Redesigning a nanobody against a bacterial pyrophosphokinase

The target was 2-amino-4-hydroxy-6-hydroxymethyldihydropteridine pyrophosphokinase from Idiomarinaceae.

Target sequence: MRYLCSLGSNLQAAFNIERAQQALAQLPGQLYTSAVIKTKPVAIDTDNDFLNALFIIDTPLNATQLKQYFNAIEIAQGRDRDDPRCSEKDRPIDIDILSDDIHDNRQVPDYLQALYQDFYAAIKTQLGASCA

Starting nanobody, numbered sequentially along the chain: QVQLVESGGGLVQAGGSLRLSCAASGSIIFILEMGWYRQAPGKERELVAAINYADRINYADSVKGRFTISRDNAKNTVYLQMNSLKPEDTAVYYCNFFLFSVSGGDYDVGEYWGKGTPVTVSS

The two are predicted to dock like this:
């Protein structure tokens, strides 16, 4: 099963992205990662820029199991952030399933659309249109 | 099956030290967090110390400065060095792993617990 996913951070972002990618690489199957891009915050009042990436995971896990694993990564990288003043605005790591159809960009946030197009173009020959 | 085996408990005089070990075995893919909990008679089980794959460490306030958690990733083993022990530290100590595993062809993310190792600190 192939999932299109997003990965983001605005707190120690390079460190948190790298640590999350290490945990994601432990998933069974094949991991494909996009470039990491810097974006400006949207609807969040913070001085920190976001780092964002997309990834595709081709895995035997179902969506429930995959989401459980992503939640465990988020908890592991964010448990020191229980200060009520800051935790709502700072995102040590966010990992989301965007779609179970990697050809469908409708669930990709607007600010990641250009990244998606570059990423998809770079890997589509490796993935095959419907997998062979 | 994932199995957790604790060792290192026992009887010690106040002011003494003990080192607990817990090794995980089985079809483990990745360990997200390792930790120690304790339960004294008539009390709720409480966190003592935990360490995760991102090297974040948490201690209960009652043990800070006296206890040190560490790990050996190659052996899937967590340790608890307990110094300056007090009678209040008397409890059964349990290791707890949160891990990603495979069993019978099925993948799972979940918690595993040891059977516990008793620690008694005499005055």
């Amino acid at each position: 099963m192939r999932y299109l996913c997003s990965l983001g951070s605005n707190l120690q972002a390079a460190f948190n992205i790298e640590r999350a990618q290490q945990a994601l690489a432990q998933l069974p199957g094949q991991l494909y990662t996009s470039a990491v891009i810097k974006t400006k915050p949207v609807a969040i009042d913070t001085d920190n820029d976001f780092l964002n990436a997309l990834f595709i995971i081709d895995t035997p896990l179902n969506a429930t199991q995959l989401k459980q694993y992503f939640n465990a990564i988020e908890i592991a990288q964010g448990r020191d952030r229980d200060d009520p003043r800051c935790s709502e605005k700072d995102r040590p790591i966010d990992i989301d399933i965007l779609s179970d159809d990697i050809h469908d960009n409708r669930q990709v946030p607007d600010y990641l659309q250009a990244l998606y197009q570059d990423f998809y173009a770079a890997i589509k020959t490796q993935l095959g249109a419907s997998c062979a | 099956q994932v199995q957790l085996v604790e060792s290192g408990g026992g009887l010690v005089q106040a002011g003494g030290s003990l080192r607990l070990s817990c090794a995980a075995s089985g079809s483990i893919i990745f360990i997200l967090e390792m930790g120690w909990y304790r339960q004294a008679p008539g009390k709720e089980r409480e966190l003592v110390a935990a360490i995760n794959y991102a090297d974040r460490i948490n201690y209960a306030d009652s043990v800070k400065g006296r206890f040190t958690i560490s790990r050996d990733n190659a052996k899937n083993t967590v340790y608890l060095q307990m110094n300056s022990l007090k009678p209040e530290d008397t409890a059964v100590y349990y290791c707890n792993f949160f891990l990603f595993s495979v069993s019978g062809g099925d993948y799972d993310v979940g918690e595993y617990w040891g059977k516990g190792t008793p620690v008694t600190v005499s005055s």

All structures and binding outcomes here were computed, with no measurements behind them.

The first candidate, Y53L+V109I, likely diminished binding greatly, according to the model. In the starting nanobody, Y53 of CDR2 lay against the target's A23, A76 and Q77 and hydrogen-bonded to Q77, while V109 of CDR3 met the target's Q68 and Y69. The candidate could not be placed reliably on the target, so its contacts offered no explanation, and neither replacement could be blamed alone. The starting design remained the template, the best design so far and the basis for the next candidate.

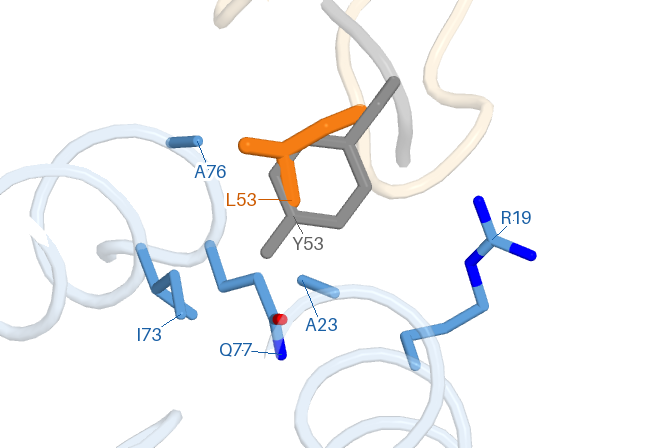
Y53L is shown with the old side chain in gray, the new one in orange, and target residues R19, A23, I73, A76 and Q77 in blue. Dashes in these pictures mark polar contacts in a single prediction; the text follows the consensus of the predictions, so the two can differ.

N58D left the nanobody's predicted hold on the target tighter than the template's. This CDR2 asparagine had only grazed the target's D80, and the aspartate put a negative charge near that same acidic residue. Like charges ordinarily repel, so the contacts did not explain the gain. N58D was carried forward.

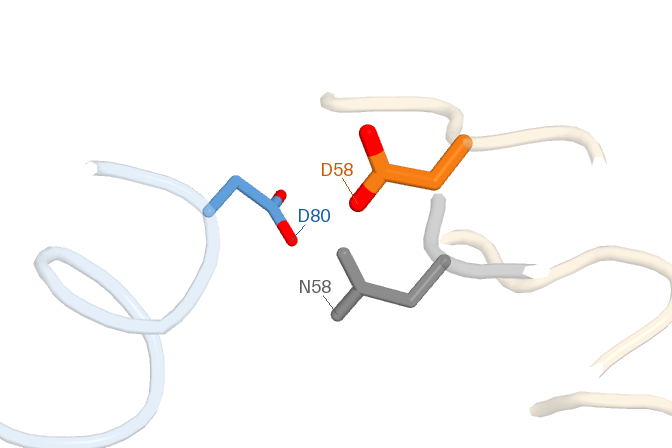
N58D is shown beside the target's D80.

E33K gave a far worse predicted binder. E33, in CDR1, had formed a salt bridge with the target's R79, whereas the lysine found no lasting partner. Although the nanobody's N52 gained contact with the target's A76, reversing a charge near an arginine plausibly cost more in this particular template. The replacement was dropped.

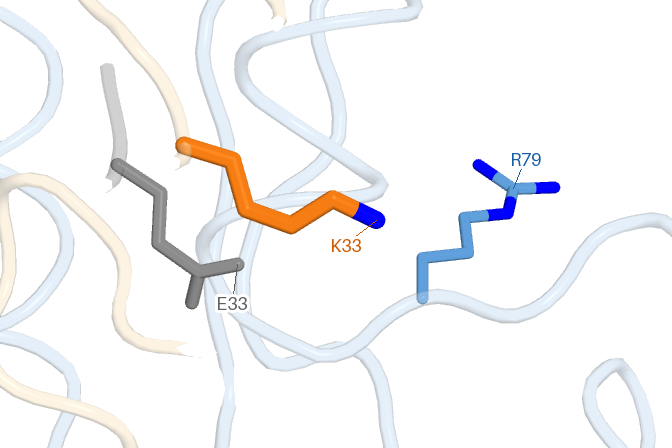
E33K is shown with the target's R79.

The F98L candidate outperformed the template in modelled binding. Phenylalanine at this CDR3 position had rested on the target's A72, and leucine reached both A72 and I75, perhaps because a branched side chain fitted that helical surface better than a flat ring. The nanobody's Y53 also gained a hydrogen bond to the target's backbone at R19. F98L joined the template.

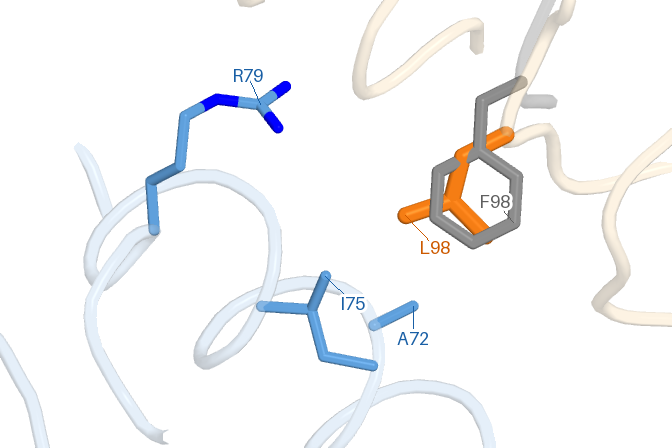
F98L is shown with target residues A72, I75 and R79.

From what the model said, F30D likely weakened binding severely. F30 of CDR1 had covered the target's A23 and Q26. Aspartate kept Q26 and hydrogen-bonded to the target's Y69, but gave up A23. Elsewhere, the nanobody's L32 and L98 lost the target's I73 and I75, respectively, and Y53 lost its backbone hydrogen bond. A new polar bond apparently could not repay the lost nonpolar contact, and F30 stayed.

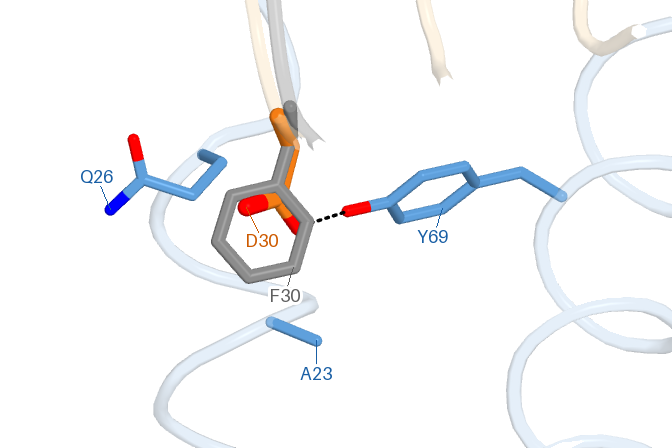
F30D is shown with target residues A23, Q26 and Y69.

L32F+V102K tightened the computed hold on the target. In CDR1, F32 touched the same target residues as the leucine had, Y69, A72 and I73, while position 102 in CDR3 had no stable contact before or after. The nanobody's F100 lost contact with the target's L27. The larger ring at 32 may have filled its site more fully, but its contribution was not separated from the lysine's. Both replacements entered the template.

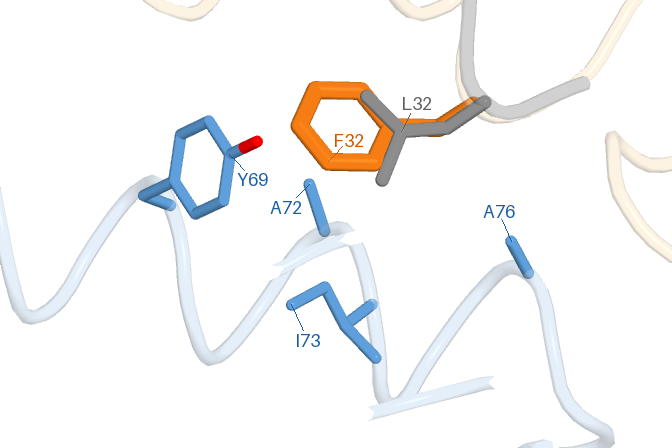
L32F is shown with target residues Y69, A72, I73 and A76.

I29T+Y53F brought essentially no change in predicted binding. I29 of CDR1 had merely brushed the target's Q26, and threonine made no steady contact. F53 lost the tyrosine's hydrogen bonds but still lay against the target's R19, A23, A76 and Q77, and added I73. This suggested that the ring mattered more than its hydroxyl. Neither replacement was kept.

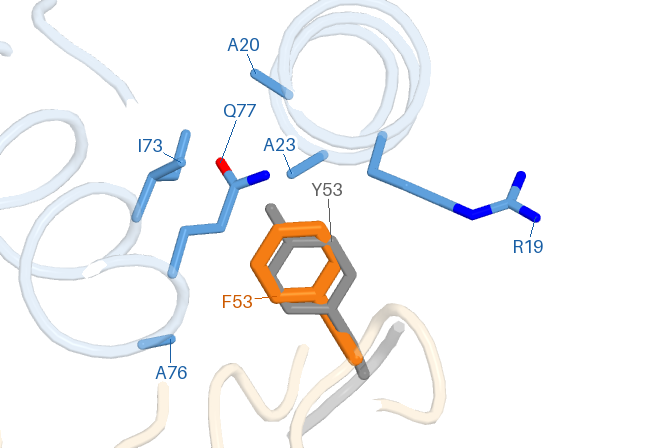
Y53F is shown among target residues R19, A20, A23, I73, A76 and Q77.

The V109Y+E111R candidate underperformed the template in predicted binding. In CDR3, V109 had touched the target's Q68 and Y69, whereas tyrosine met A72, and arginine at 111 forfeited a salt bridge to the target's R81. The nanobody shifted, gaining contacts that included a salt bridge from its D55 to the target's R19, while its E33 and N52 no longer rested against the target's A76. Added bulk, reversed charge or both could have been responsible, and the pair was dropped.

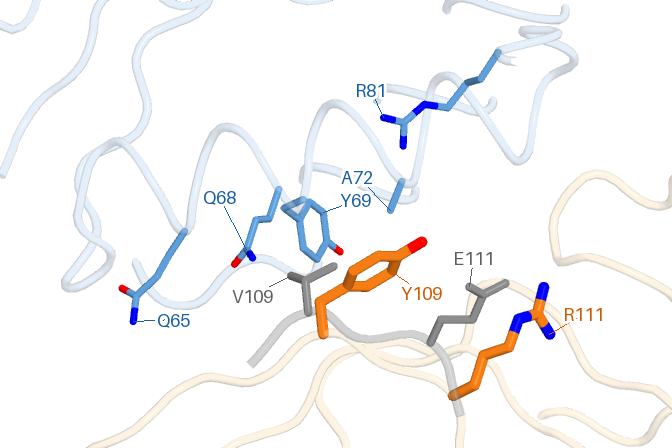
V109Y+E111R is shown with target residues Q65, Q68, Y69, A72 and R81.

By the model's account, E33Q+R56G likely had little effect on binding. In this template, E33 touched the target's A76 and formed its salt bridge with R81. Glutamine lost the bridge but contacted A76 and R79. In CDR2, position 56 traded a glancing contact with the target's Q77 for one with D80. Neither charge seemed essential, and the template stood.

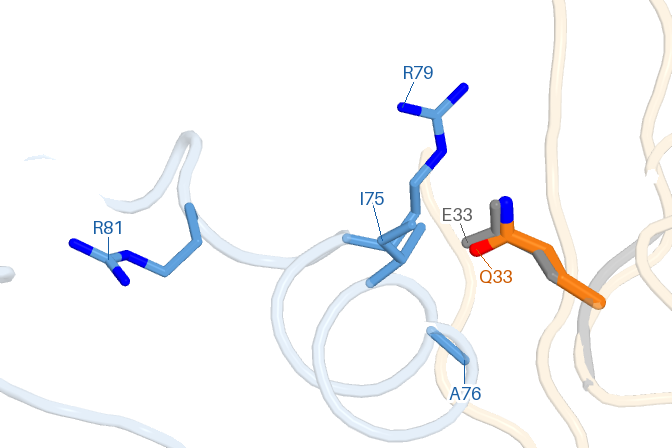
E33Q is shown with target residues I75, A76, R79 and R81.

R56T left the predicted hold about as it was. The arginine had skimmed the target's Q77, and threonine only skimmed F15, consistent with a peripheral position that contributed little. The template kept R56.

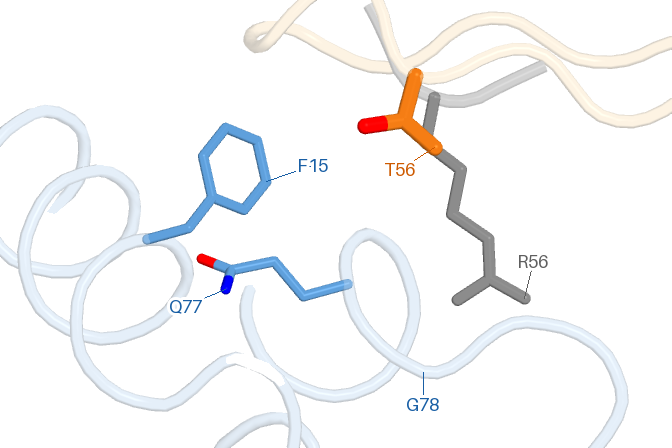
R56T is shown with target residues F15, Q77 and G78.

E33M made no appreciable difference to computed binding. Methionine preserved the contact with the target's A76 but could not form the salt bridge to R81. Either that bridge was worth little, or nonpolar contact made up for it. The replacement was not adopted.

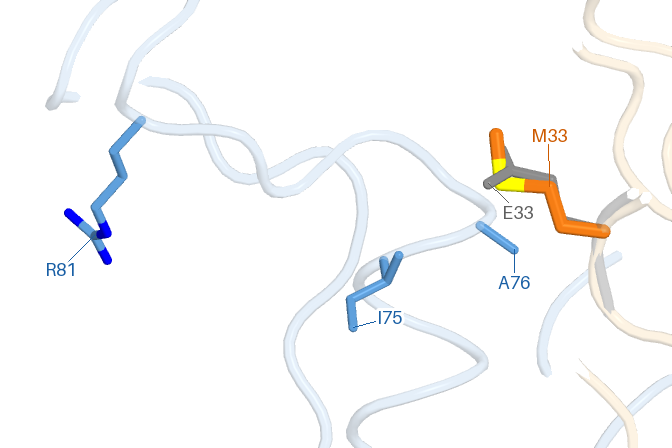
E33M is shown with target residues I75, A76 and R81.

The F32W+N52I candidate fell far short of the template in modelled binding. Tryptophan retained the target's Y69, A72 and I73 and extended to A76. In CDR2, isoleucine touched the target's A76 and R79 but lost the hydrogen bond from N52 to the A76 backbone. The nanobody's E33, A54 and L98 also lost contact with the target's A76, R19 and I75, respectively. Crowding by the larger ring and the missing hydrogen bond were both plausible causes. Neither replacement was kept.

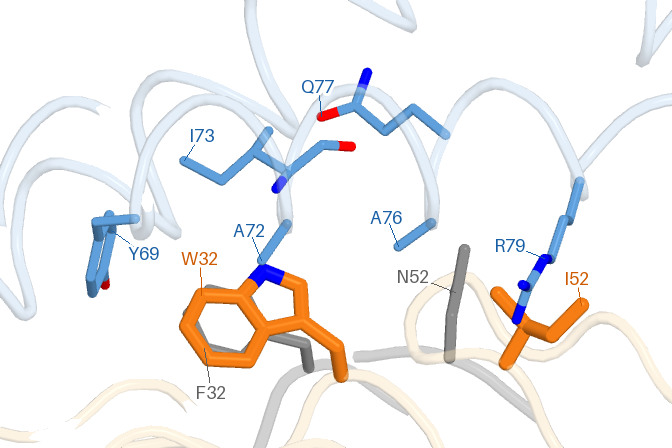
F32W+N52I is shown with target residues Y69, A72, I73, A76, Q77 and R79.

The model indicated that N52W+F100Y likely diminished binding sharply. W52 lay against the target's I75 and A76, again without the backbone hydrogen bond. In CDR3, Y100 kept the target's L61 and Y69 but lost P28. The nanobody moved, and its L98 came away from the target's A72. Both candidates that replaced N52 fared badly, hinting that its small polar side chain mattered, although neither changed it alone. The template was retained.

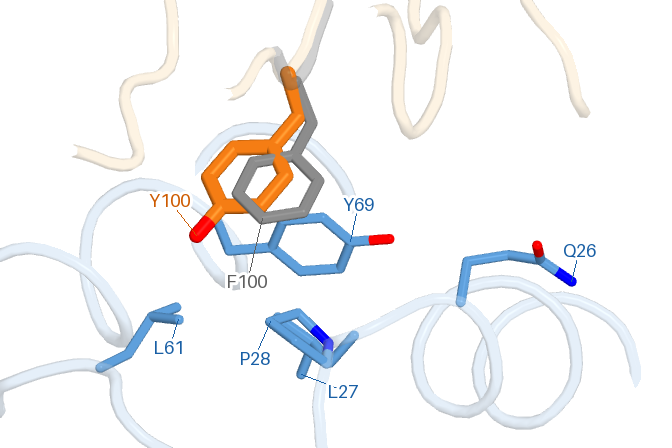
F100Y is shown with target residues Q26, L27, P28, L61 and Y69.

E33K+K102R left the expected hold much as it was. K33 gave up the glutamate's contacts with the target's A76 and R81, and position 102 still had no regular partner. E33K alone had been very damaging earlier, when E33 paired with the target's R79. The different template or the accompanying K102R might have softened the effect, but the contacts did not settle this. The pair was not carried forward.

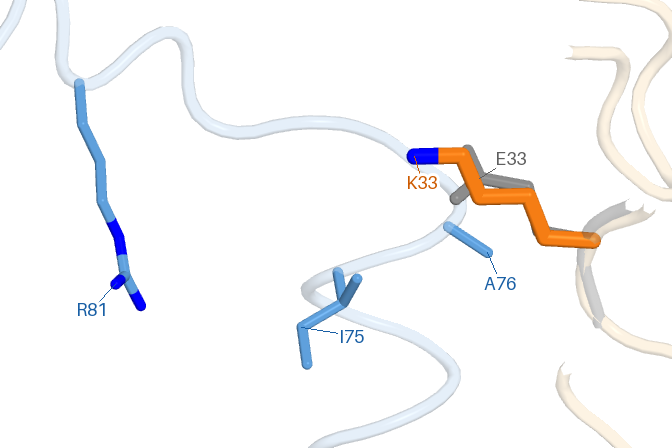
E33K is shown with target residues I75, A76 and R81.

F30Y+Y107S produced a far worse predicted binder. Y30 met the target's A23 and Q26, as phenylalanine had. In CDR3, serine preserved the hydrogen bond from the backbone at 107 to the target's Q65, but lost the ring's contacts with P28, P60 and L61. Elsewhere, the nanobody's V109 gained the target's A72, and its E33 lost A76. Uncovering the nonpolar loop patch seemed the likeliest cause, though F30Y could not be excluded. Both were dropped.

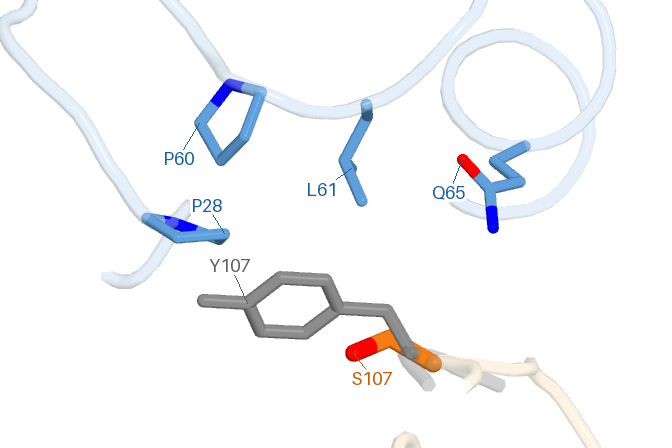
Y107S is shown with target residues P28, P60, L61 and Q65.

The best design overall carried L32F+N58D+F98L+V102K. It was predicted to bind far better than the starting nanobody, and its interface was modelled with confidence.

Final sequence: QVQLVESGGGLVQAGGSLRLSCAASGSIIFIFEMGWYRQAPGKERELVAAINYADRIDYADSVKGRFTISRDNAKNTVYLQMNSLKPEDTAVYYCNFLLFSKSGGDYDVGEYWGKGTPVTVSS

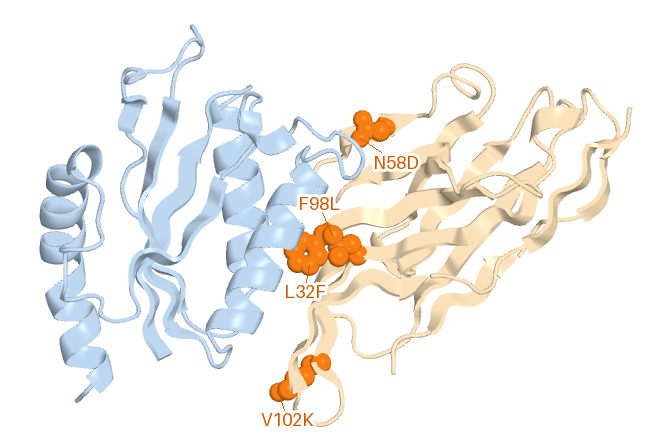
The final complex is shown with the target in pale blue, the nanobody in pale orange, and the side chains of L32F+N58D+F98L+V102K as orange spheres.

Taken together, the predictions favored a binder that covered the target's helices and adjoining loops with well-sized nonpolar side chains. That meant phenylalanine at 30 against the target's A23 and Q26, leucine at 98 against A72 and I75, and probably phenylalanine at 32 against Y69, A72 and I73. Paired replacements also pointed to an aromatic ring at 53, with or without a hydroxyl, and to keeping the nanobody's F100 and Y107 over the target's P28 and L61. With the same caution, they favored the binder's N52 for its hydrogen bond to the target's backbone, a compact V109, and an acidic E111 facing the target's R81.

Aspartate at binder position 58 was favored for no evident structural reason. Position 56 was permissive, as was 33 in the final template. The changes to avoid were an acidic residue at 30 and, less certainly, a small side chain at 107 or extra bulk at 52 and 109. Lysine at 33 was a risk that depended on the rest of the design.